Engineer: The site is a patch of greasy and aromatic side chains on the target's strands, bordered by glutamates and loops with exposed backbone. How does a nanobody cover the nonpolar part while satisfying the polar rim? The target is the molybdopterin synthase sulfur carrier subunit from Flavobacteriaceae.

Target sequence: MKCNLLLFGIAAEIVGTNELTIDIVKDSNVLGLKKILIDTYVGFKNVDQFAIAVNESYASDETVIEKNDIIAIIPPVSGG

Starting nanobody: EVQLVESGGGLVQAGGSLRLSCAASGSLSSIFVMGWYRQAPGKQRVVVASIFRTGSAWYSNSVKGRFTISRDNAKNTVYLQMNSLKPEDTAVYYCWLADSSTNEYWGQGTQVTVSS

The two are predicted to dock like this:
């Protein structure tokens, strides 16, 4: 299934874009998304420090991701 | 073009309170999330709290239970109520917002100093 990532600050620098559509396994949760990001992008080794929201609501690792959800990834630090 | 103006900083004794305000103006499209970062001398600028237009809020562990973030969507204004202030809260506090097109904007910062 597909979900949409909005990436801010250093998260966008790590991925190379501010918006990304990603395929995930059906019934995955935020923890599963974090594992995909760590496996795909070396810069996400500290992903647990990022604030993650699903459809404008801050989420826990156990939050289930649904088709076409919008996932915001907000970094804990500013590069500047 | 978006402009952010912070206010409410200052000098306060430990245990005291301050309320920060940040008003956003300009070519405001869909404001997605607003929040506060802070930077102590010689350290990185780190997130303090953020809030979506839905009212969902997040707090760093260092301020949870002491600080409250809120927003007035009609005024495009975010507030940070800071209670039980400690000397380690001393920093420049920066207002931050992002729109739904992932553009990010920063204020010039307001100094908060907590004396022991």
């Amino acid at each position: 299934m597909k979900c949409n990532l909005l990436l801010f600050g250093i998260a966008a620098e790590i991925v190379g874009t501010n918006e990304l559509t990603i395929d995930i396994v059906k019934d995955s949760n935020v923890l599963g998304l974090k594992k995909i990001l760590i496996d795909t992008y070396v810069g996400f080794k500290n992903v647990d420090q990022f604030a993650i929201a699903v459809n404008e609501s801050y989420a826990s690792d156990e939050t289930v991701i649904e088709k076409n959800d919008i996932i915001a990834i907000i970094p804990p630090v500013s590069g500047g | 073009e978006v402009q952010l103006v912070e206010s409410g900083g200052g000098l306060v004794q430990a245990g005291g309170s301050l309320r920060l305000s940040c008003a956003a103006s300009g070519s405001l499209s869909s404001i997605f999330v607003m929040g506060w970062y802070r930077q102590a001398p010689g350290k990185q600028r780190v997130v303090v709290a953020s809030i979506f237009r839905t009212g969902s809020a997040w707090y760093s562990n260092s301020v949870k239970g002491r600080f409250t973030i809120s927003r007035d969507n009609a005024k495009n204004t975010v507030y940070l109520q800071m209670n039980s202030l400690k000397p380690e809260d001393t920093a420049v506090y920066y207002c931050w917002l992002a729109d739904s097109s992932t553009n990010e904007y920063w204020g010039q910062g307001t100094q908060v100093t907590v004396s022991s």

Analyst: Every structure and binding effect here is a computed prediction, not a laboratory measurement. Numbering is sequential along each chain, with no antibody scheme. Initially, the binder's CDR1 and CDR3 cover target Leu6 and Phe8, CDR2 lies along target Glu56 to Tyr58, and the framework holds target Pro75 to Ser78.

Engineer: Each trial is compared with the best design so far, the parent sequence. Does binding get worse or better with p.Ala98Gly/p.Thr102Ala in CDR3?

Analyst: Better, the prediction says, and both swaps are kept. Gly98 gives up most of alanine's contact with target Phe8, while Ala102 retains threonine's contacts with target Leu6, Phe8 and Asn18. Binder Val33 and Trp96 now reach Phe8, and Val33 also meets target Ile74. Smaller side chains may let these neighbours settle closer.

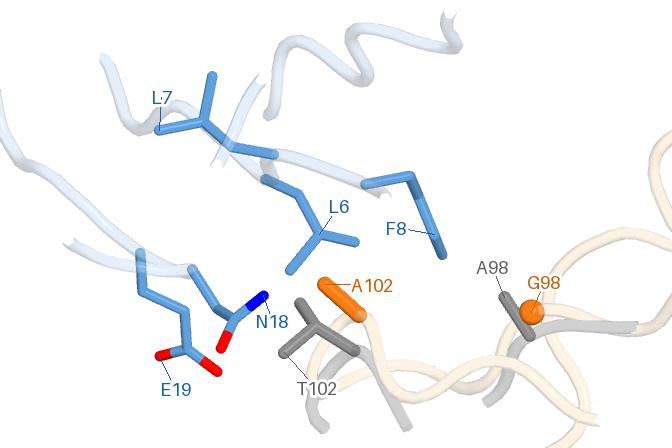
The p.Ala98Gly/p.Thr102Ala swaps near target Leu6, Phe8 and Asn18, with old side chains gray, new ones orange and target residues blue. The close-ups each come from a single predicted structure, whose polar contacts are dashed; the description keeps to bonds found in a majority of the models.

Engineer: Which direction does binding move with p.Phe32Trp/p.Phe52Leu, in CDR1 and CDR2?

Analyst: Downward, as modelled. Trp32 loses phenylalanine's contact with target Phe8. Leu52 keeps target Glu56 and Tyr58 and adds Ser57, but leaves Ala53 and Ala72. A flat ring may cover those small alanines better, though either swap could be responsible.

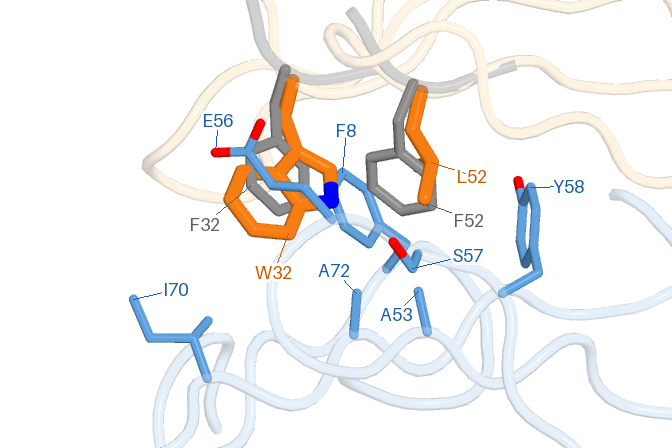
The p.Phe32Trp/p.Phe52Leu swaps with target Phe8, Ala53, Glu56, Tyr58 and Ala72.

Engineer: Does p.Val33Ile/p.Gly98Phe, in CDR1 and CDR3, improve on the parent sequence?

Analyst: No, predicted binding declines steeply, and no reliable complex emerges. In the parent sequence, Val33 rests on target Phe8 and Ile74, and Gly98 just grazes Phe8. Adding bulk at both positions probably overcrowds that ring.

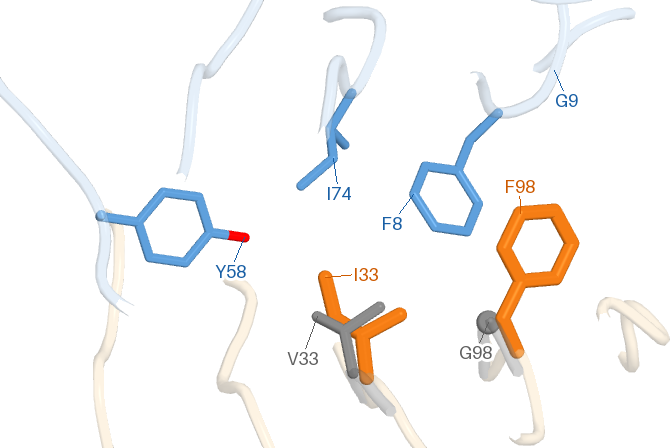
The p.Val33Ile/p.Gly98Phe swaps near target Phe8 and Ile74.

Engineer: Is binding worse or better with p.Phe52Ser/p.Arg53Leu in CDR2?

Analyst: Much worse, by prediction. Ser52 hydrogen-bonds to the backbone of target Glu56 but abandons the ring's contacts with Ala53, Tyr58 and Ala72. Leu53 still touches Glu56, without arginine's salt bridge. One new hydrogen bond seems poor compensation for both losses.

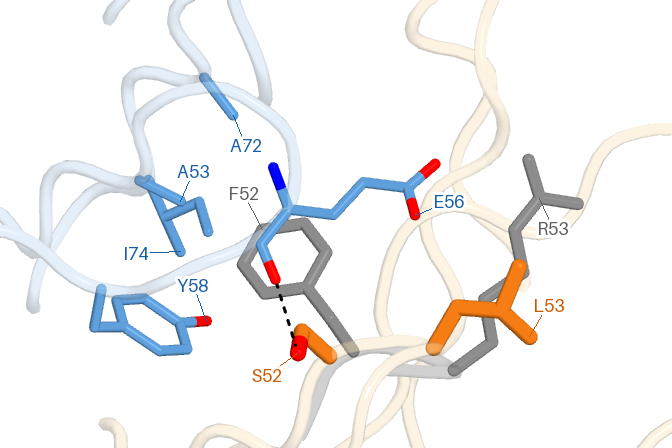
The p.Phe52Ser/p.Arg53Leu swaps with target Ala53, Glu56, Tyr58 and Ala72.

Engineer: Which way does it go with p.Ser50Tyr/p.Ser56Thr, also in CDR2?

Analyst: Sharply downward in the prediction. Both serines hydrogen-bond to target Tyr58, Ser56 through that residue's backbone. Tyr50 instead reaches target Ile74 and the Pro75 backbone, while Thr56 bonds to target Ser57. The original bonds may position this loop in a way the replacements cannot.

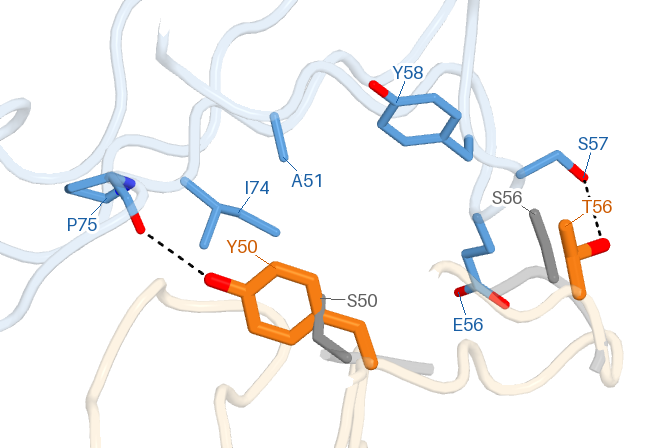
The p.Ser50Tyr/p.Ser56Thr swaps with target Ser57, Tyr58, Ile74 and Pro75.

Engineer: Is p.Ser50Lys/p.Ala102Ser, in CDR2 and CDR3, an improvement?

Analyst: No, computed binding falls a long way, with no dependable binding mode. Lysine puts a long, charged chain where serine bonded to target Tyr58, and Ser102 puts a hydroxyl where alanine met target Leu6 and Phe8. Burying either polar group could be costly.

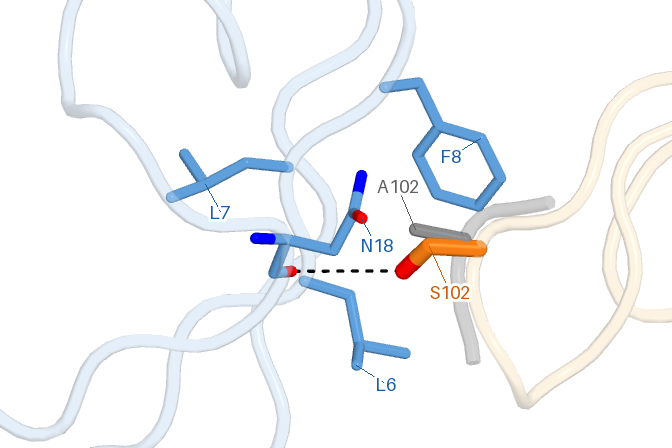
The p.Ala102Ser swap near target Leu6, Phe8 and Asn18.

Engineer: Worse or better with p.Ser50Val/p.Thr54Tyr in CDR2?

Analyst: Predicted to be worse. Val50 cannot hydrogen-bond to target Tyr58 and only brushes Ala51 and Ile74. Tyr54 stays against target Glu56 but loses threonine's bond to its backbone. These small hydroxyl residues appear useful, though neither is tested alone.

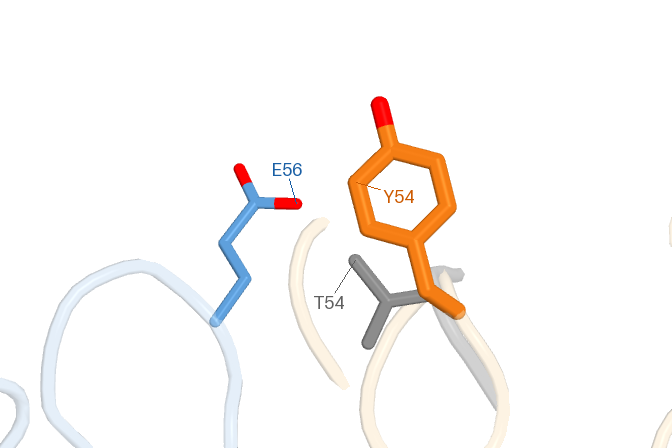
The p.Thr54Tyr swap beside target Glu56.

Engineer: Where does binding move with p.Thr54His/p.Ser56Ile/p.Asp99Asn, across CDR2 and CDR3?

Analyst: Downward, computationally. His54 hydrogen-bonds to target Glu56, but threonine's backbone bond is gone. Ile56 loses serine's bond to the target Tyr58 backbone and hardly reaches the surface. Position 99 makes little contact either way, so the lost backbone bonds are the likelier cause.

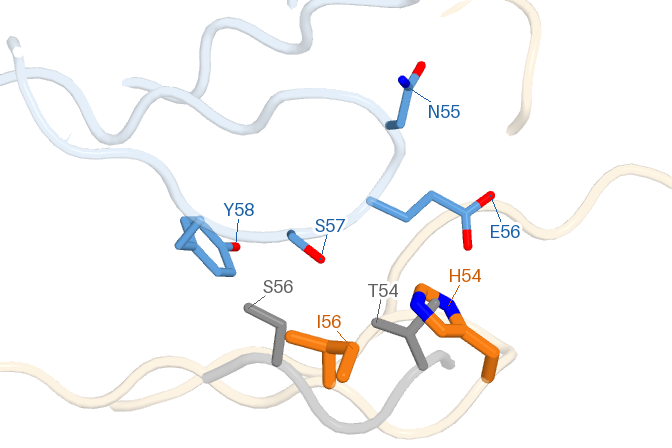
The p.Thr54His/p.Ser56Ile swaps with target Glu56, Ser57 and Tyr58.

Engineer: Does p.Phe52Trp alone improve on the parent sequence?

Analyst: No, predicted binding is on a par, so Phe52 stays. Tryptophan covers the same target Ala53, Glu56, Tyr58 and Ala72. Binder Ile31 gains contact with Glu56, while binder Phe32 loses it along with target Leu6 and Phe8. The larger ring seems to fit at some cost to CDR1.

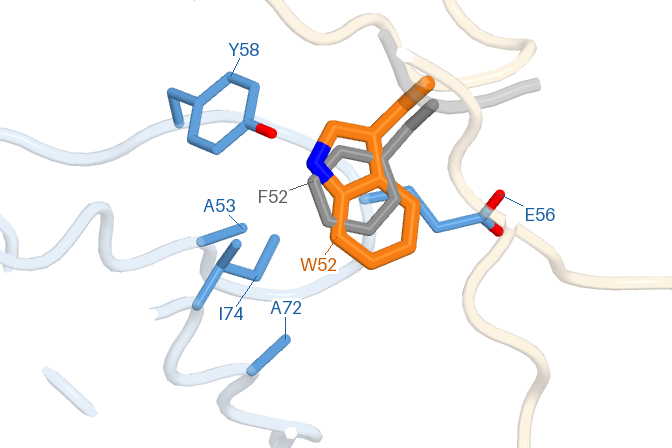
The p.Phe52Trp swap with target Ala53, Glu56, Tyr58 and Ala72.

Engineer: Does binding get worse or better with p.Ala102His in CDR3?

Analyst: Worse, as computed. Histidine adds hydrogen bonds to target Glu19 and the Asn18 backbone, but loses alanine's contact with target Phe8. Binder Phe32 and Val33 lose Phe8 too. Close packing around that ring seems worth more than these polar gains.

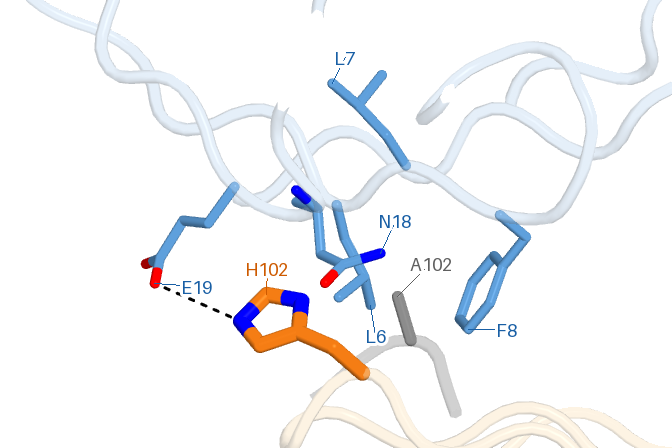
The p.Ala102His swap with target Leu6, Phe8, Asn18 and Glu19.

Engineer: Which direction with p.Trp58Lys/p.Ser101Arg, in CDR2 and CDR3?

Analyst: Upward in the prediction, and both swaps join the parent sequence. Lys58 lies against target Ala51 and Tyr58 as tryptophan did, presumably using its hydrocarbon stem. Ser101 scarcely reached the target, whereas Arg101 forms a salt bridge with target Glu19. That pairing is a plausible source of the gain, but is not isolated.

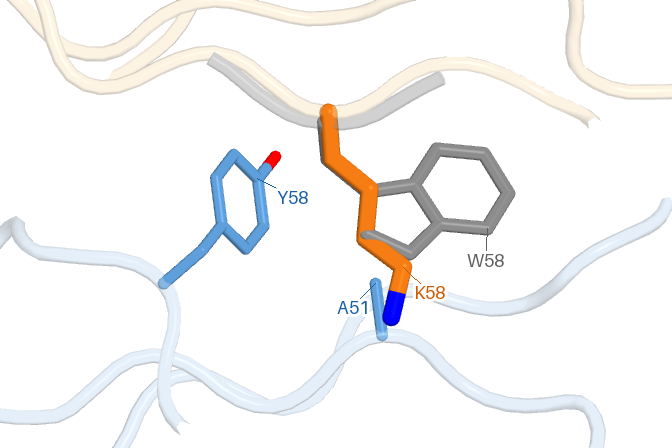
The p.Trp58Lys swap beside target Ala51 and Tyr58.

Engineer: Does p.Phe32Arg/p.Phe52His/p.Ala102Val, spanning all three CDRs, improve binding?

Analyst: No, modelled binding declines severely, and the binder has no trustworthy placement. Phe32 touched target Leu6 and Glu56, Phe52 covered the patch around target Ala53 and Ala72, and Ala102 sat against target Phe8. Added charge, a more polar ring or extra bulk could each disturb those fits.

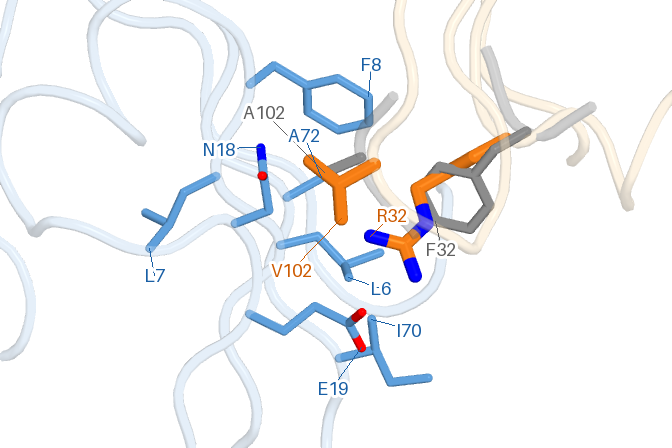
The p.Phe32Arg/p.Ala102Val swaps, laid onto the earlier design's pose, near target Leu6, Phe8, Asn18 and Ala72.

Engineer: Worse or better with p.Phe32His/p.Gly98Asp, in CDR1 and CDR3?

Analyst: Far worse, says the prediction. His32 leaves target Leu6 and Glu56 and only skims Phe8. Asp98 presses a carboxylate against that nonpolar ring, where glycine left room. Binder Trp96 loses target Phe8 and Ile74, and Arg101 loses its salt bridge. I suspect the aspartate, although the pair cannot establish that.

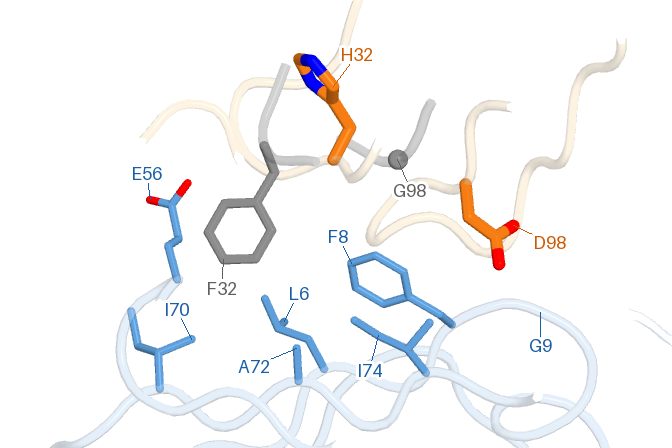
The p.Phe32His/p.Gly98Asp swaps with target Leu6, Phe8, Glu56 and Ile74.

Engineer: Which way does p.Phe32Met alone move binding?

Analyst: Upward, as predicted, and it is carried forward. Methionine keeps target Leu6 and Glu56 and adds Phe8, which phenylalanine no longer holds in this parent sequence. A flexible chain may adapt to this spot more easily than a rigid ring.

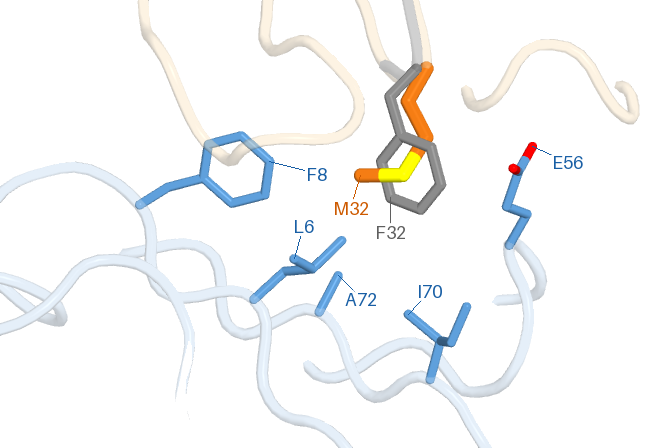
The p.Phe32Met swap with target Leu6, Phe8 and Glu56.

Engineer: Does p.Phe52Trp/p.Ser100Asp, in CDR2 and CDR3, beat the parent sequence?

Analyst: No, computed binding is about level, and neither swap is kept. Trp52 retains the ring's contacts and adds a hydrogen bond to target Tyr58, while Asp100, like serine, hardly engages. Binder Met32 and Glu104 lose their packing on target Phe8, perhaps cancelling any benefit.

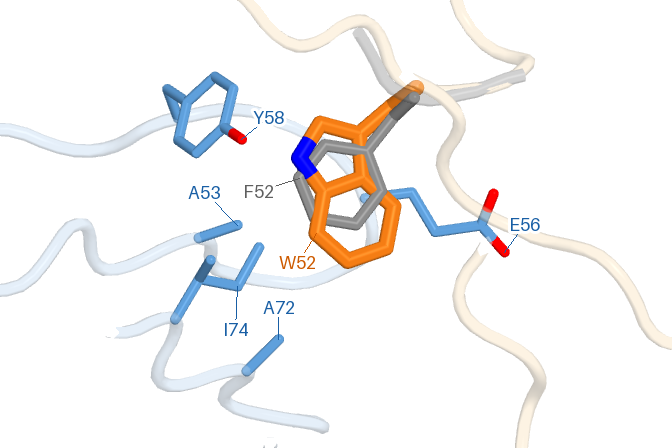
The p.Phe52Trp swap with target Ala53, Glu56, Tyr58, Ala72 and Ile74.

Engineer: Is binding worse or better with p.Leu28Ile/p.Met32His/p.Phe52Trp, in CDR1 and CDR2?

Analyst: Predicted to be better, and all three are kept. Position 28 has no lasting target contact before or after. His32 gives up methionine's packing and only brushes target Glu56. Trp52 keeps target Ala53, Glu56, Tyr58 and Ala72 but loses Ile74. Binder Ile31 gains Glu56 and framework Val46 gains target Val77, while binder Arg53 loses its salt bridge. These contacts do not readily explain the gain, though they suggest that neither that bridge nor packing from position 32 is essential.

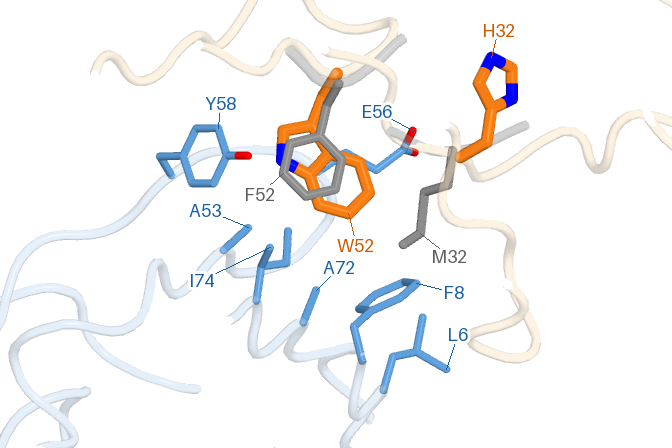
The p.Met32His/p.Phe52Trp swaps with target Leu6, Phe8, Ala53, Glu56, Tyr58 and Ala72.

Engineer: Which direction does binding move with p.Ile31Val/p.Trp52Arg/p.Glu104Asn, one in each CDR?

Analyst: Steeply downward in the prediction, with no credible docked arrangement. Val31 shortens a side chain that touched target Glu56, and Asn104 replaces the glutamate bonded to the target Gly9 backbone. Arg52 brings charge to the patch around target Ala53 and Ala72, which may be the most disruptive change.

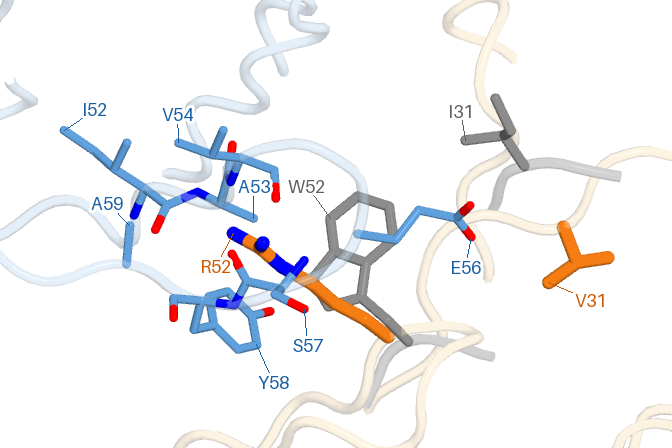
The p.Ile31Val/p.Trp52Arg swaps, laid onto the earlier design's pose, near target Ala53, Glu56 and Tyr58.

Engineer: Which design comes out best overall?

Analyst: The one carrying p.Leu28Ile/p.Phe32His/p.Phe52Trp/p.Trp58Lys/p.Ala98Gly/p.Ser101Arg/p.Thr102Ala. It is predicted to bind far better than the start, with a confidently modelled interface.

Final sequence: EVQLVESGGGLVQAGGSLRLSCAASGSISSIHVMGWYRQAPGKQRVVVASIWRTGSAKYSNSVKGRFTISRDNAKNTVYLQMNSLKPEDTAVYYCWLGDSRANEYWGQGTQVTVSS

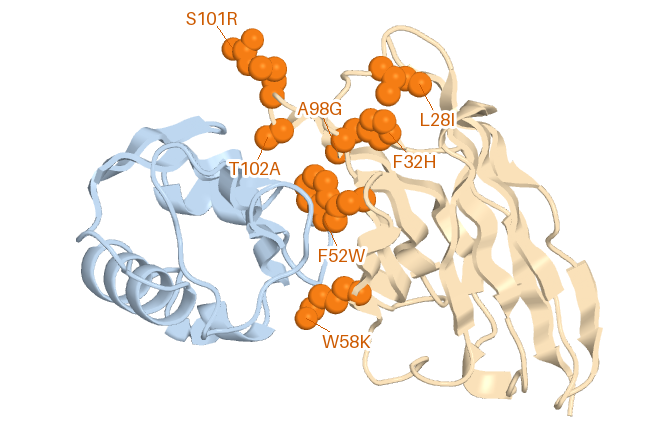
The whole final complex, with the target pale blue, the binder pale orange and side chains that differ from the start as orange spheres.

Engineer: So what does this target want from a binder?

Analyst: The predictions favor room around target Phe8, with small residues at binder positions 98 and 102 and binder Trp96 against Phe8 and Ile74. They favor phenylalanine or tryptophan at binder position 52, over target Ala53, Tyr58 and Ala72. Binder position 32 depends on context: methionine helps alone, yet histidine appears in the best design.

At the rim, they favor binder Ser50, Thr54 and Ser56 hydrogen-bonding along target Glu56 to Tyr58, and binder Arg101 facing target Glu19, introduced together with Lys58. Binder Glu104 bonds to the target Gly9 backbone. Framework Tyr37, Arg45, Val47 and Trp106 hold target Pro75 to Ser78, though no swap tests them.

The predictions disfavor bulk or charge at binder position 98, histidine at 102, losing the large hydrophobic ring at 52, and replacing the small CDR2 hydroxyl residues. Most of that evidence comes from combined swaps, so it is firmer for the pattern than for any single residue.